User: The target is the divalent-cation tolerance protein CutA from Saprospiraceae, and the binder is an antibody Fv.

Target sequence: MKNKIILFYVPCDLKKTAQNLAKKTLHAKLAACAQIFPVQSLYLWDNKVTDTSEFVLILKTLKSKVKPLKKLLESIHPYETPAILTTVMDVNKAYYQWMMESLESE

Starting binder: VH: QVQLVESGGGLVQPGRSLRLSCAASGFYLSFKNMHWVRQVPGKGLEWVSGIDRNEGITVYADFVKGRFTIARDNAKNSLFLQMNSLRAEDTALYYCAKQNMLLPGKPTFIGVWGQGTTVTVSS VL: AIQMTQSPSSLSASVGDRVTITCRTSQTISSNFNWYQQKPGKAPKLLIYDTSHLQSGVPSRFSGSGYGTDFTLTISSLQPEDFATYFCQQMEGLTLAFGQGTKVEIK

Predicted complex (target, then binder):
Amino acid sequence: MKNKIILFYVPCDLKKTAQNLAKKTLHAKLAACAQIFPVQSLYLWDNKVTDTSEFVLILKTLKSKVKPLKKLLESIHPYETPAILTTVMDVNKAYYQWMMESLESE
Amino acid sequence: QVQLVESGGGLVQPGRSLRLSCAASGFYLSFKNMHWVRQVPGKGLEWVSGIDRNEGITVYADFVKGRFTIARDNAKNSLFLQMNSLRAEDTALYYCAKQNMLLPGKPTFIGVWGQGTTVTVSS
Amino acid sequence: AIQMTQSPSSLSASVGDRVTITCRTSQTISSNFNWYQQKPGKAPKLLIYDTSHLQSGVPSRFSGSGYGTDFTLTISSLQPEDFATYFCQQMEGLTLAFGQGTKVEIK
């Protein structure tokens, strides 16, 4: 038996942005847990490597919540075109059960 | 679809008050930087006030400081401009405007405007 | 606050003409300098952001350039739909400043 969850990886411009998105998604019962960490982001702009700071929002959710969570994030994220990455993760049974109770209990 | 609809404009006497409203649809207003911008017919655009998406910090143009207050109501997904001690020079079309951000540390601009609501301050 | 002065205030041009509008700022600008188009009875529409980047859906005949205190909007070959008023704009944090506008009229 495999207990599978979905991990969202969502870069944000500021820590406060990531916190506000996390709170909204948790209160909507679309994510069970959020983690936030600082990153260094590098990308091309005007043929130059831009070097900036971002904060990654990690959200843990269930497959049934993926579509509504993506839609919510697109509606609240400050970027015009936010990166909203997802991956399937195997998780220990007890944590999976806790997530099911947290997200499916109304 | 993203949309802003202003209301609450009208004819008002100098020294009186008026409250403008802006209803947002297609996005959560409290998660965006929002602005009021005005325009006298046949003249340029003039920034009035802004409110920050994260902390709710408000800023005002010098010509309206102390008279106008920008606020939002998250439950109604609406932006407001309380205008007190109105003067004839406050006569203008008032736009609600949404600030967009393309990428982190990259340019920002006004990406969405309402159609505006007219305020006329006259005896 | 940053003062922004556009030149000219108005101009008349024919379809096919090259049109140049300038905006001079009271302080050096490094980022968040934008251009908007406004047609009568309509809200402004973003054309160019961060000096030279075209907004999605804006024709390639529009271009922007500038450095320091001098910025330029160019229309390489004016079309009938380009008769409008153009505004330069600077954003600094949560604060905005606009130029007074340039009206482009048909000759």
């Amino acid at each position: 038996m495999k207990n599978k969850i979905i991990l969202f990886y969502v870069p944000c411009d500021l820590k406060k942005t990531a916190q506000n998105l996390a709170k909204k998604t948790l209160h909507a019962k679309l994510a069970a847990c959020a983690q936030i960490f600082p990153v260094q982001s590098l990308y091309l702009w005007d043929n130059k490597v831009t070097d900036t700071s971002e904060f990654v929002l990690i959200l843990k959710t269930l497959k049934s919540k993926v579509k509504p969570l993506k839609k919510l994030l697109e509606s609240i994220h400050p970027y015009e075109t936010p990166a909203i990455l997802t991956t399937v993760m195997d998780v220990n049974k007890a944590y999976y059960q806790w997530m099911m109770e947290s997200l499916e209990s109304e | 679809q993203v949309q802003l609809v202003e209301s609450g404009g009208g004819l008002v006497q100098p020294g009186r008050s008026l409250r403008l409203s802006c209803a947002a649809s297609g996005f959560y207003l409290s998660f965006k930087n929002m602005h009021w911008v005005r325009q006298v017919p046949g003249k340029g655009l003039e920034w009035v006030s802004g409110i920050d998406r994260n902390e709710g910090i408000t800023v005002y143009a010098d010509f309206v400081k102390g008279r106008f207050t920008i606020a939002r109501d998250n439950a109604k997904n609406s932006l407001f401009l309380q205008m007190n001690s109105l003067r004839a020079e406050d006569t203008a079309l008032y736009y609600c405007a949404k600030q967009n951000m393309l990428l982190p540390g990259k340019p920002t601009f006004i990406g969405v405007w309402g159609q505006g609501t007219t305020v006329t301050v006259s005896s | 606050a940053i003062q922004m002065t556009q030149s000219p205030s108005s101009l008349s041009a024919s379809v096919g003409d090259r049109v140049t509008i300038t905006c001079r700022t009271s302080q050096t600008i490094s980022s968040n300098f934008n251009w908007y188009q406004q047609k009568p009875g309509k809200a402004p529409k973003l054309l160019i952001y961060d000096t030279s980047h075209l907004q999605s859906g804006v024709p390639s005949r529009f271009s922007g350039s500038g450095y320091g205190t001098d910025f330029t909007l160019t229309i390489s070959s004016l079309q009938p739909e380009d008769f409008a008023t153009y505004f330069c704009q600077q954003m600094e944090g949560l604060t905005l400043a606009f130029g007074q506008g340039t009206k482009v009229e048909i000759k």

What does the site look like?

Model: It includes a helical face around target K16, N20 and I76, a strand bearing Y43 and W45, and loops carrying acidic D13 and E80. Numbering is sequential along each chain. Every structure here, and every gain, loss or tie, is computed rather than measured.

User: How would heavy N54F, heavy L102I and light N32K change the interaction?

Model: They likely wouldn't change it. Heavy F54 trades hydrogen bonds to target T17 and N20 for packing against L14. Heavy I102 keeps leucine's contacts, and light position 32 has no steady contact either way. The parent sequence, the best design so far, stays.

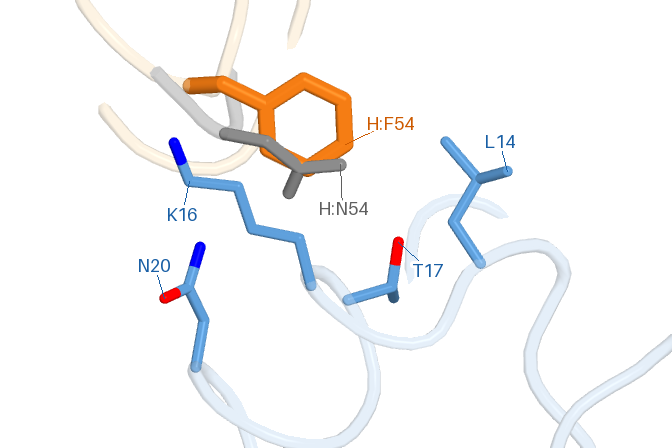
Heavy N54F, with the old side chain gray, the new one orange, and target L14, K16, T17 and N20 blue. Throughout, dashed lines are the polar contacts of just the one model drawn; a bond that most other predictions lack is treated as absent in the text.

User: Suppose I introduce heavy F31L, N100D and L102I. What happens to binding?

Model: Predicted binding drops sharply, and no reliable pose emerges. Shrinking heavy F31 may loosen its fit against target L21 and I76, while heavy D100 may repel target E80, which the asparagine hydrogen-bonds. This step cannot separate those effects.

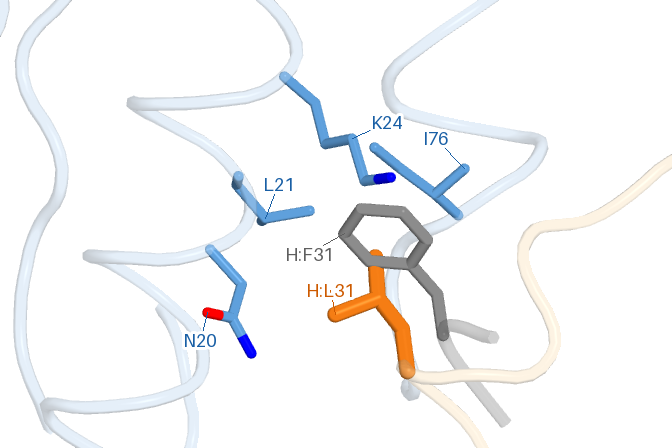
Heavy F31L with target N20, L21, K24 and I76.

User: Is heavy M101I worth it?

Model: Not for binding; no change is expected. Isoleucine exchanges target D13 for P78 but preserves the Y79 packing and the backbone hydrogen bond with E80.

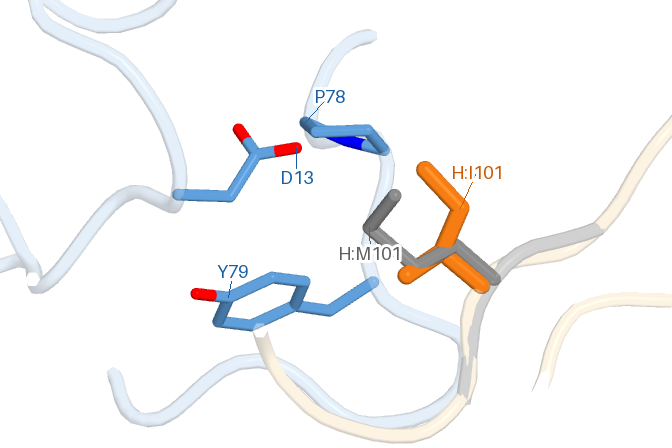
Heavy M101I with target D13, P78 and Y79.

User: Would heavy P104R bind more weakly than the parent sequence, or more strongly?

Model: More strongly, by prediction, so it carries forward. Arginine still lies against target Y43, T52 and E54, losing Y79 and a backbone hydrogen bond to Y43. Heavy L102 gains a backbone bond with target E80. That bond, or positive charge near target E54, may explain the gain.

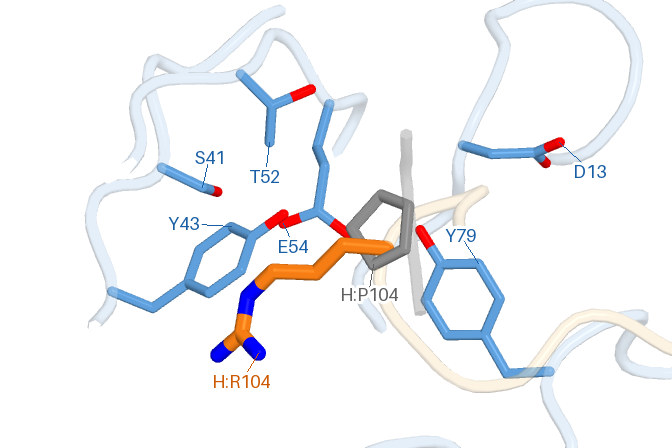
Heavy P104R with target Y43, T52, E54 and Y79.

User: How would heavy R53Y change the interaction?

Model: It is predicted to weaken it greatly. Tyrosine hydrogen-bonds to target D13 and T17 but cannot reproduce arginine's salt bridge with D13, suggesting that the charge matters.

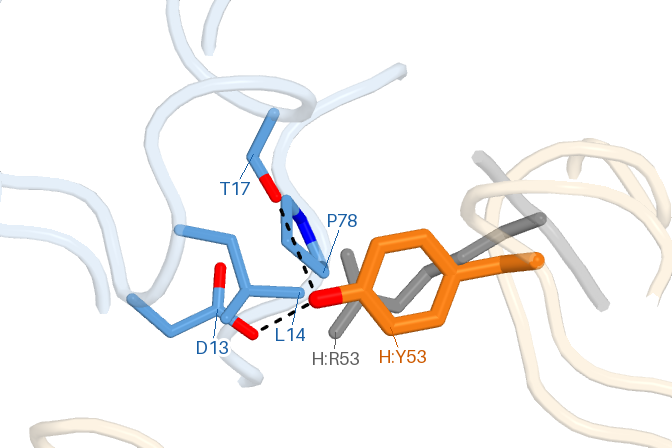
Heavy R53Y with target D13, T17 and P78.

User: What happens with heavy N54D and R104P?

Model: Computed binding falls steeply, leaving no dependable pose. Proline merely restores the starting residue, so suspicion falls on heavy D54, which lacks the amide that may supply asparagine's bonds to target T17 and N20.

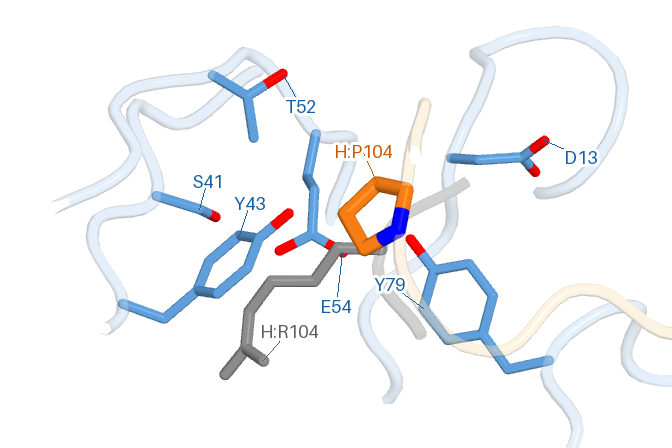
Heavy R104P with target Y43, T52, E54 and Y79.

User: Are heavy F27V, E55A and L102T worth making?

Model: Probably not; a large loss is predicted. In the parent sequence, heavy F27 grazes target S75, heavy E55 meets target K16, and heavy L102 meets target E80. The variant has no trustworthy pose, so the cause is unresolved.

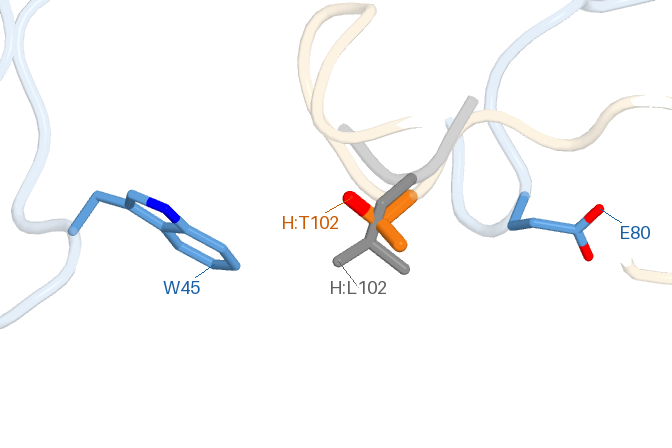
Heavy L102T with target W45 and E80.

User: Would heavy K32R, E55V and G105R make binding weaker or stronger?

Model: Weaker, the prediction says. Heavy R32 adds hydrogen bonds to the target backbone at S75 and I76, heavy V55 still touches target K16, and heavy R105 rests on target D13. These contacts don't explain the loss, though removing negative charge beside K16 might contribute.

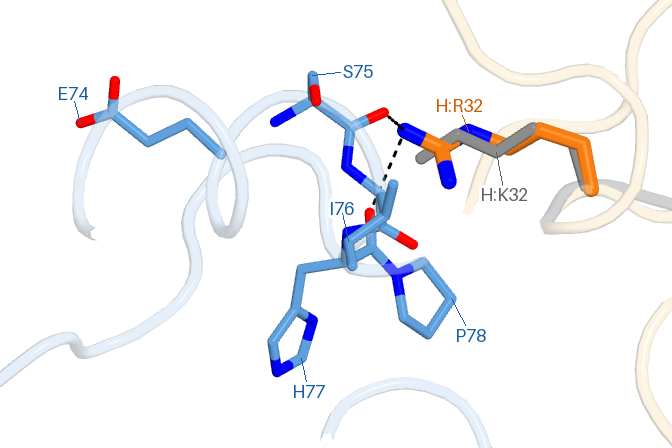
Heavy K32R with target S75, I76 and H77.

User: How would heavy L103W, heavy P107F and light Q55Y affect the interaction?

Model: They are predicted to strengthen it greatly, and all three join the parent sequence. Heavy position 103 moves from target T81 onto Y43 and Y79. Heavy F107 puts an aromatic ring where proline meets target W45. Light Y55 packs against and hydrogen-bonds to target E80, where glutamine has no steady contact. Broad rings plausibly suit this aromatic-rich surface, but no substitution can take sole credit.

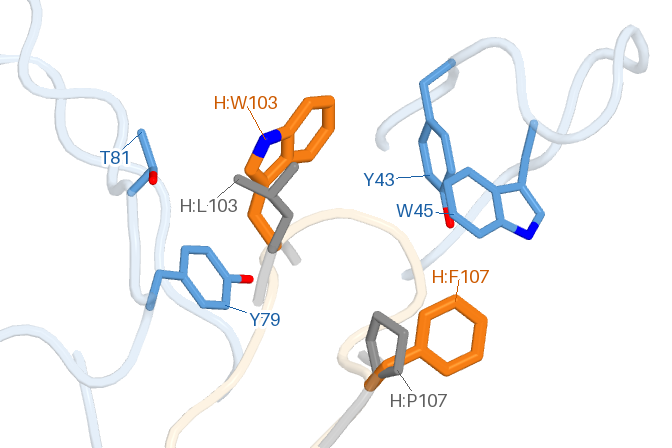
Heavy L103W and P107F with target Y43, W45, Y79 and T81.

User: If I introduce heavy L102M, what happens?

Model: Predicted binding stays put. Methionine rests against target E80 just as leucine does, and leucine is retained.

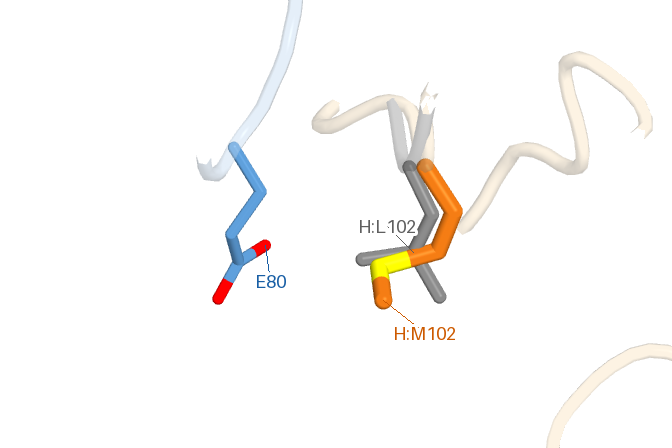
Heavy L102M with target E80.

User: What about heavy K32F and N54F? Worth it?

Model: Probably, yes. A gain is predicted, and both carry forward. Heavy F32 replaces lysine's hydrogen bond to the target H77 backbone with packing along S75 through P78. Heavy F54 again gives up polar bonds to lie against target L14 and K16. Since it appears in the neutral first step, heavy F32 may contribute more, but neither is tested alone.

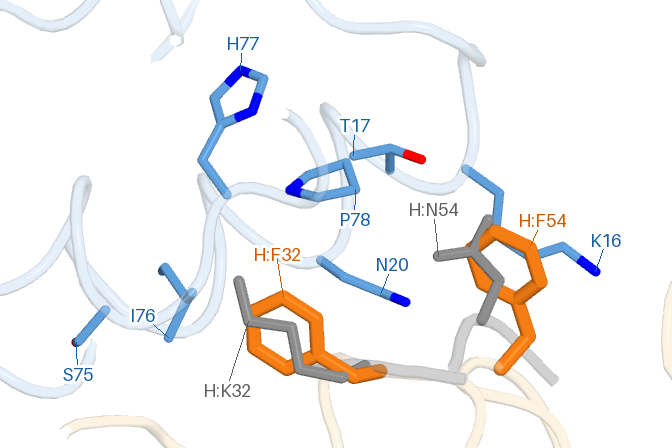
Heavy N54F and K32F with target K16, T17, N20 and S75 through P78.

User: Would heavy R104P now be weaker or stronger?

Model: Probably neither; modelled binding is roughly equal, so arginine stays. Proline keeps the packing against target Y43 and W45 while losing a hydrogen bond to the L44 backbone. Arginine's earlier advantage seems to depend on its surroundings, which have since changed.

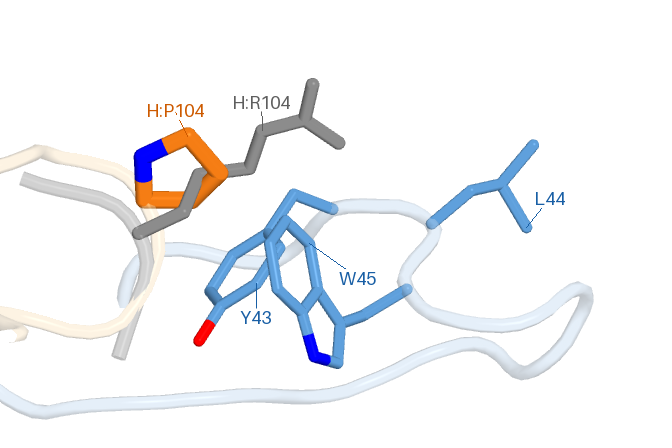
Heavy R104P with target Y43, L44 and W45.

User: How would heavy M101I, heavy R104P and light S30G change things?

Model: They are expected to make little difference. Heavy I101 shifts from target D13 to P78, keeping its backbone bond with E80. Heavy P104 still covers target Y43 and W45, and light position 30 makes no stable contact before or after.

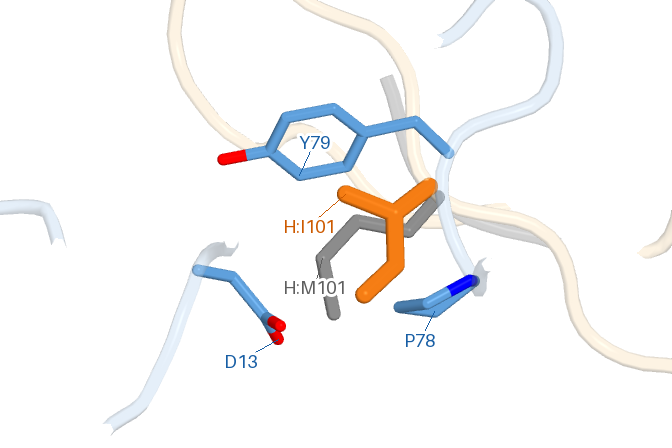
Heavy M101I with target D13, P78 and Y79.

User: What happens to binding with heavy L102H?

Model: It holds steady in the prediction. Histidine leaves target E80 and only brushes Y79, while heavy M101 gains a backbone bond with target P78. Leucine's packing appears dispensable here.

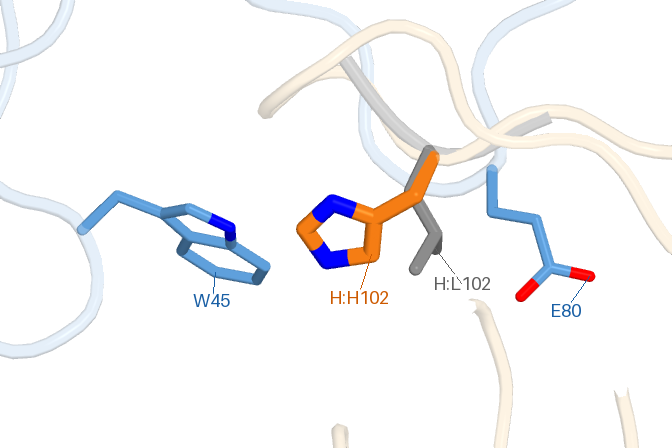
Heavy L102H with target W45 and E80.

User: Would heavy R53I, E55N and F107T pay off?

Model: Probably not; binding is predicted to fall sharply. All three positions disengage, removing salt bridges to target D13 and K16 and packing against W45. Their individual shares are unknown.

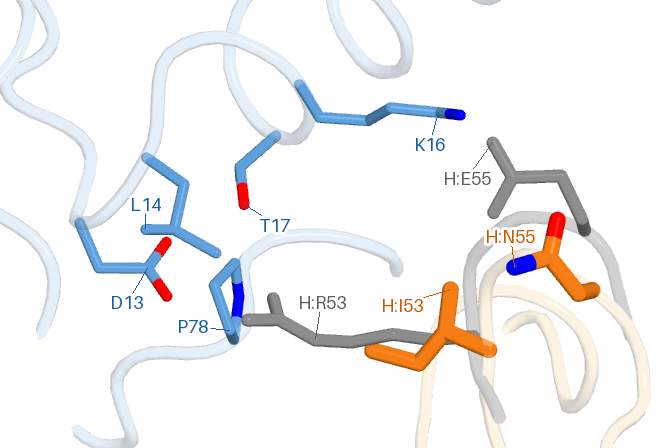
Heavy R53I and E55N with target D13, K16 and T17.

User: Is heavy R53Y weaker or stronger than the current parent sequence?

Model: Much weaker, as computed. Tyrosine keeps the hydrogen bond to target T17 but loses D13. Failure in two backgrounds points to the salt bridge as arginine's key contribution.

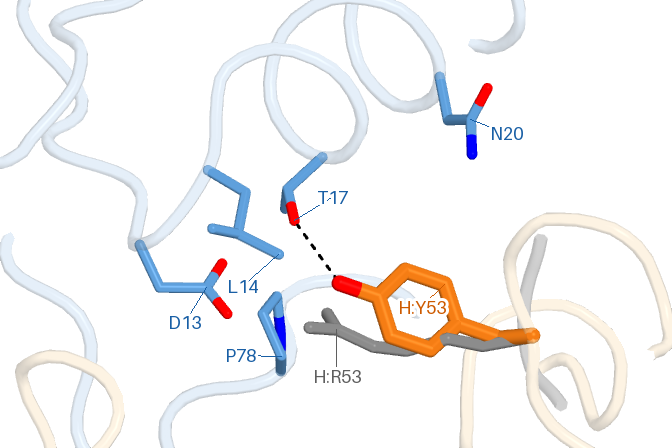
Heavy R53Y with target D13, T17 and N20.

User: How would heavy F109G alter the interaction?

Model: It is expected to weaken it. Glycine removes the ring lying against target E80, and heavy F107 loses target W45 as nearby contacts rearrange. The phenylalanine may also help hold CDR-H3 in shape.

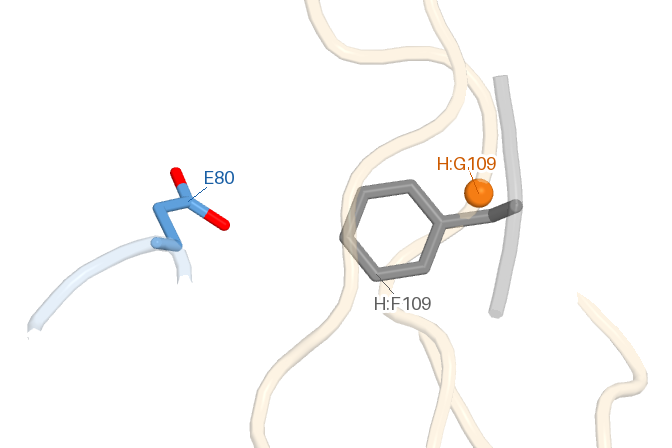
Heavy F109G with target E80.

User: Which design comes out best overall?

Model: The one carrying heavy K32F, N54F, L103W, P104R and P107F with light Q55Y. It is predicted to bind far better than the start, with a confidently modelled interface.

Final binder: VH: QVQLVESGGGLVQPGRSLRLSCAASGFYLSFFNMHWVRQVPGKGLEWVSGIDRFEGITVYADFVKGRFTIARDNAKNSLFLQMNSLRAEDTALYYCAKQNMLWRGKFTFIGVWGQGTTVTVSS VL: AIQMTQSPSSLSASVGDRVTITCRTSQTISSNFNWYQQKPGKAPKLLIYDTSHLYSGVPSRFSGSGYGTDFTLTISSLQPEDFATYFCQQMEGLTLAFGQGTKVEIK

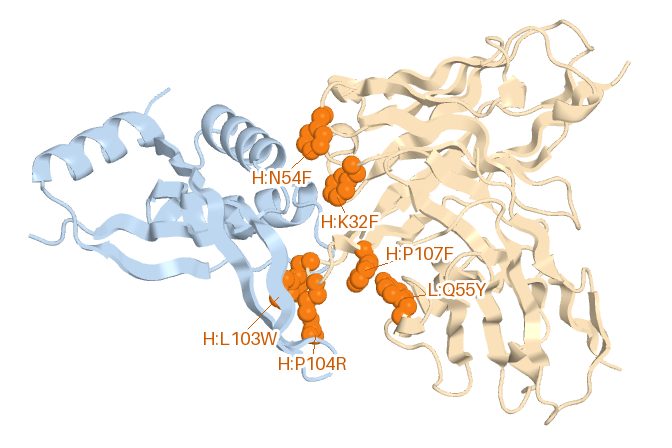
The final complex, with the target pale blue, the binder pale orange and the substituted side chains as orange spheres.

User: What does this target want from a binder?

Model: The predictions favor a charged anchor and extensive aromatic packing. The clearest preference is heavy R53 against target D13, with heavy E55 opposite target K16 less firmly supported.

They favor rings at heavy 32 along target S75 through P78, heavy 54 by L14, heavy 103 against Y43 and Y79, heavy 107 on W45, and light 55 at E80, though these gains come in groups. Heavy Y28 and F31 cover the target helices, while heavy N100, F109 and the M101 backbone hold target E80.

Heavy 101 tolerates isoleucine, heavy 102 accepts several side chains, and heavy 104 takes arginine or proline in the aromatic-rich design. The predictions argue against tyrosine at heavy 53 and glycine at heavy 109 and, more tentatively, against aspartate at heavy 54 or 100 or a smaller residue at heavy 31.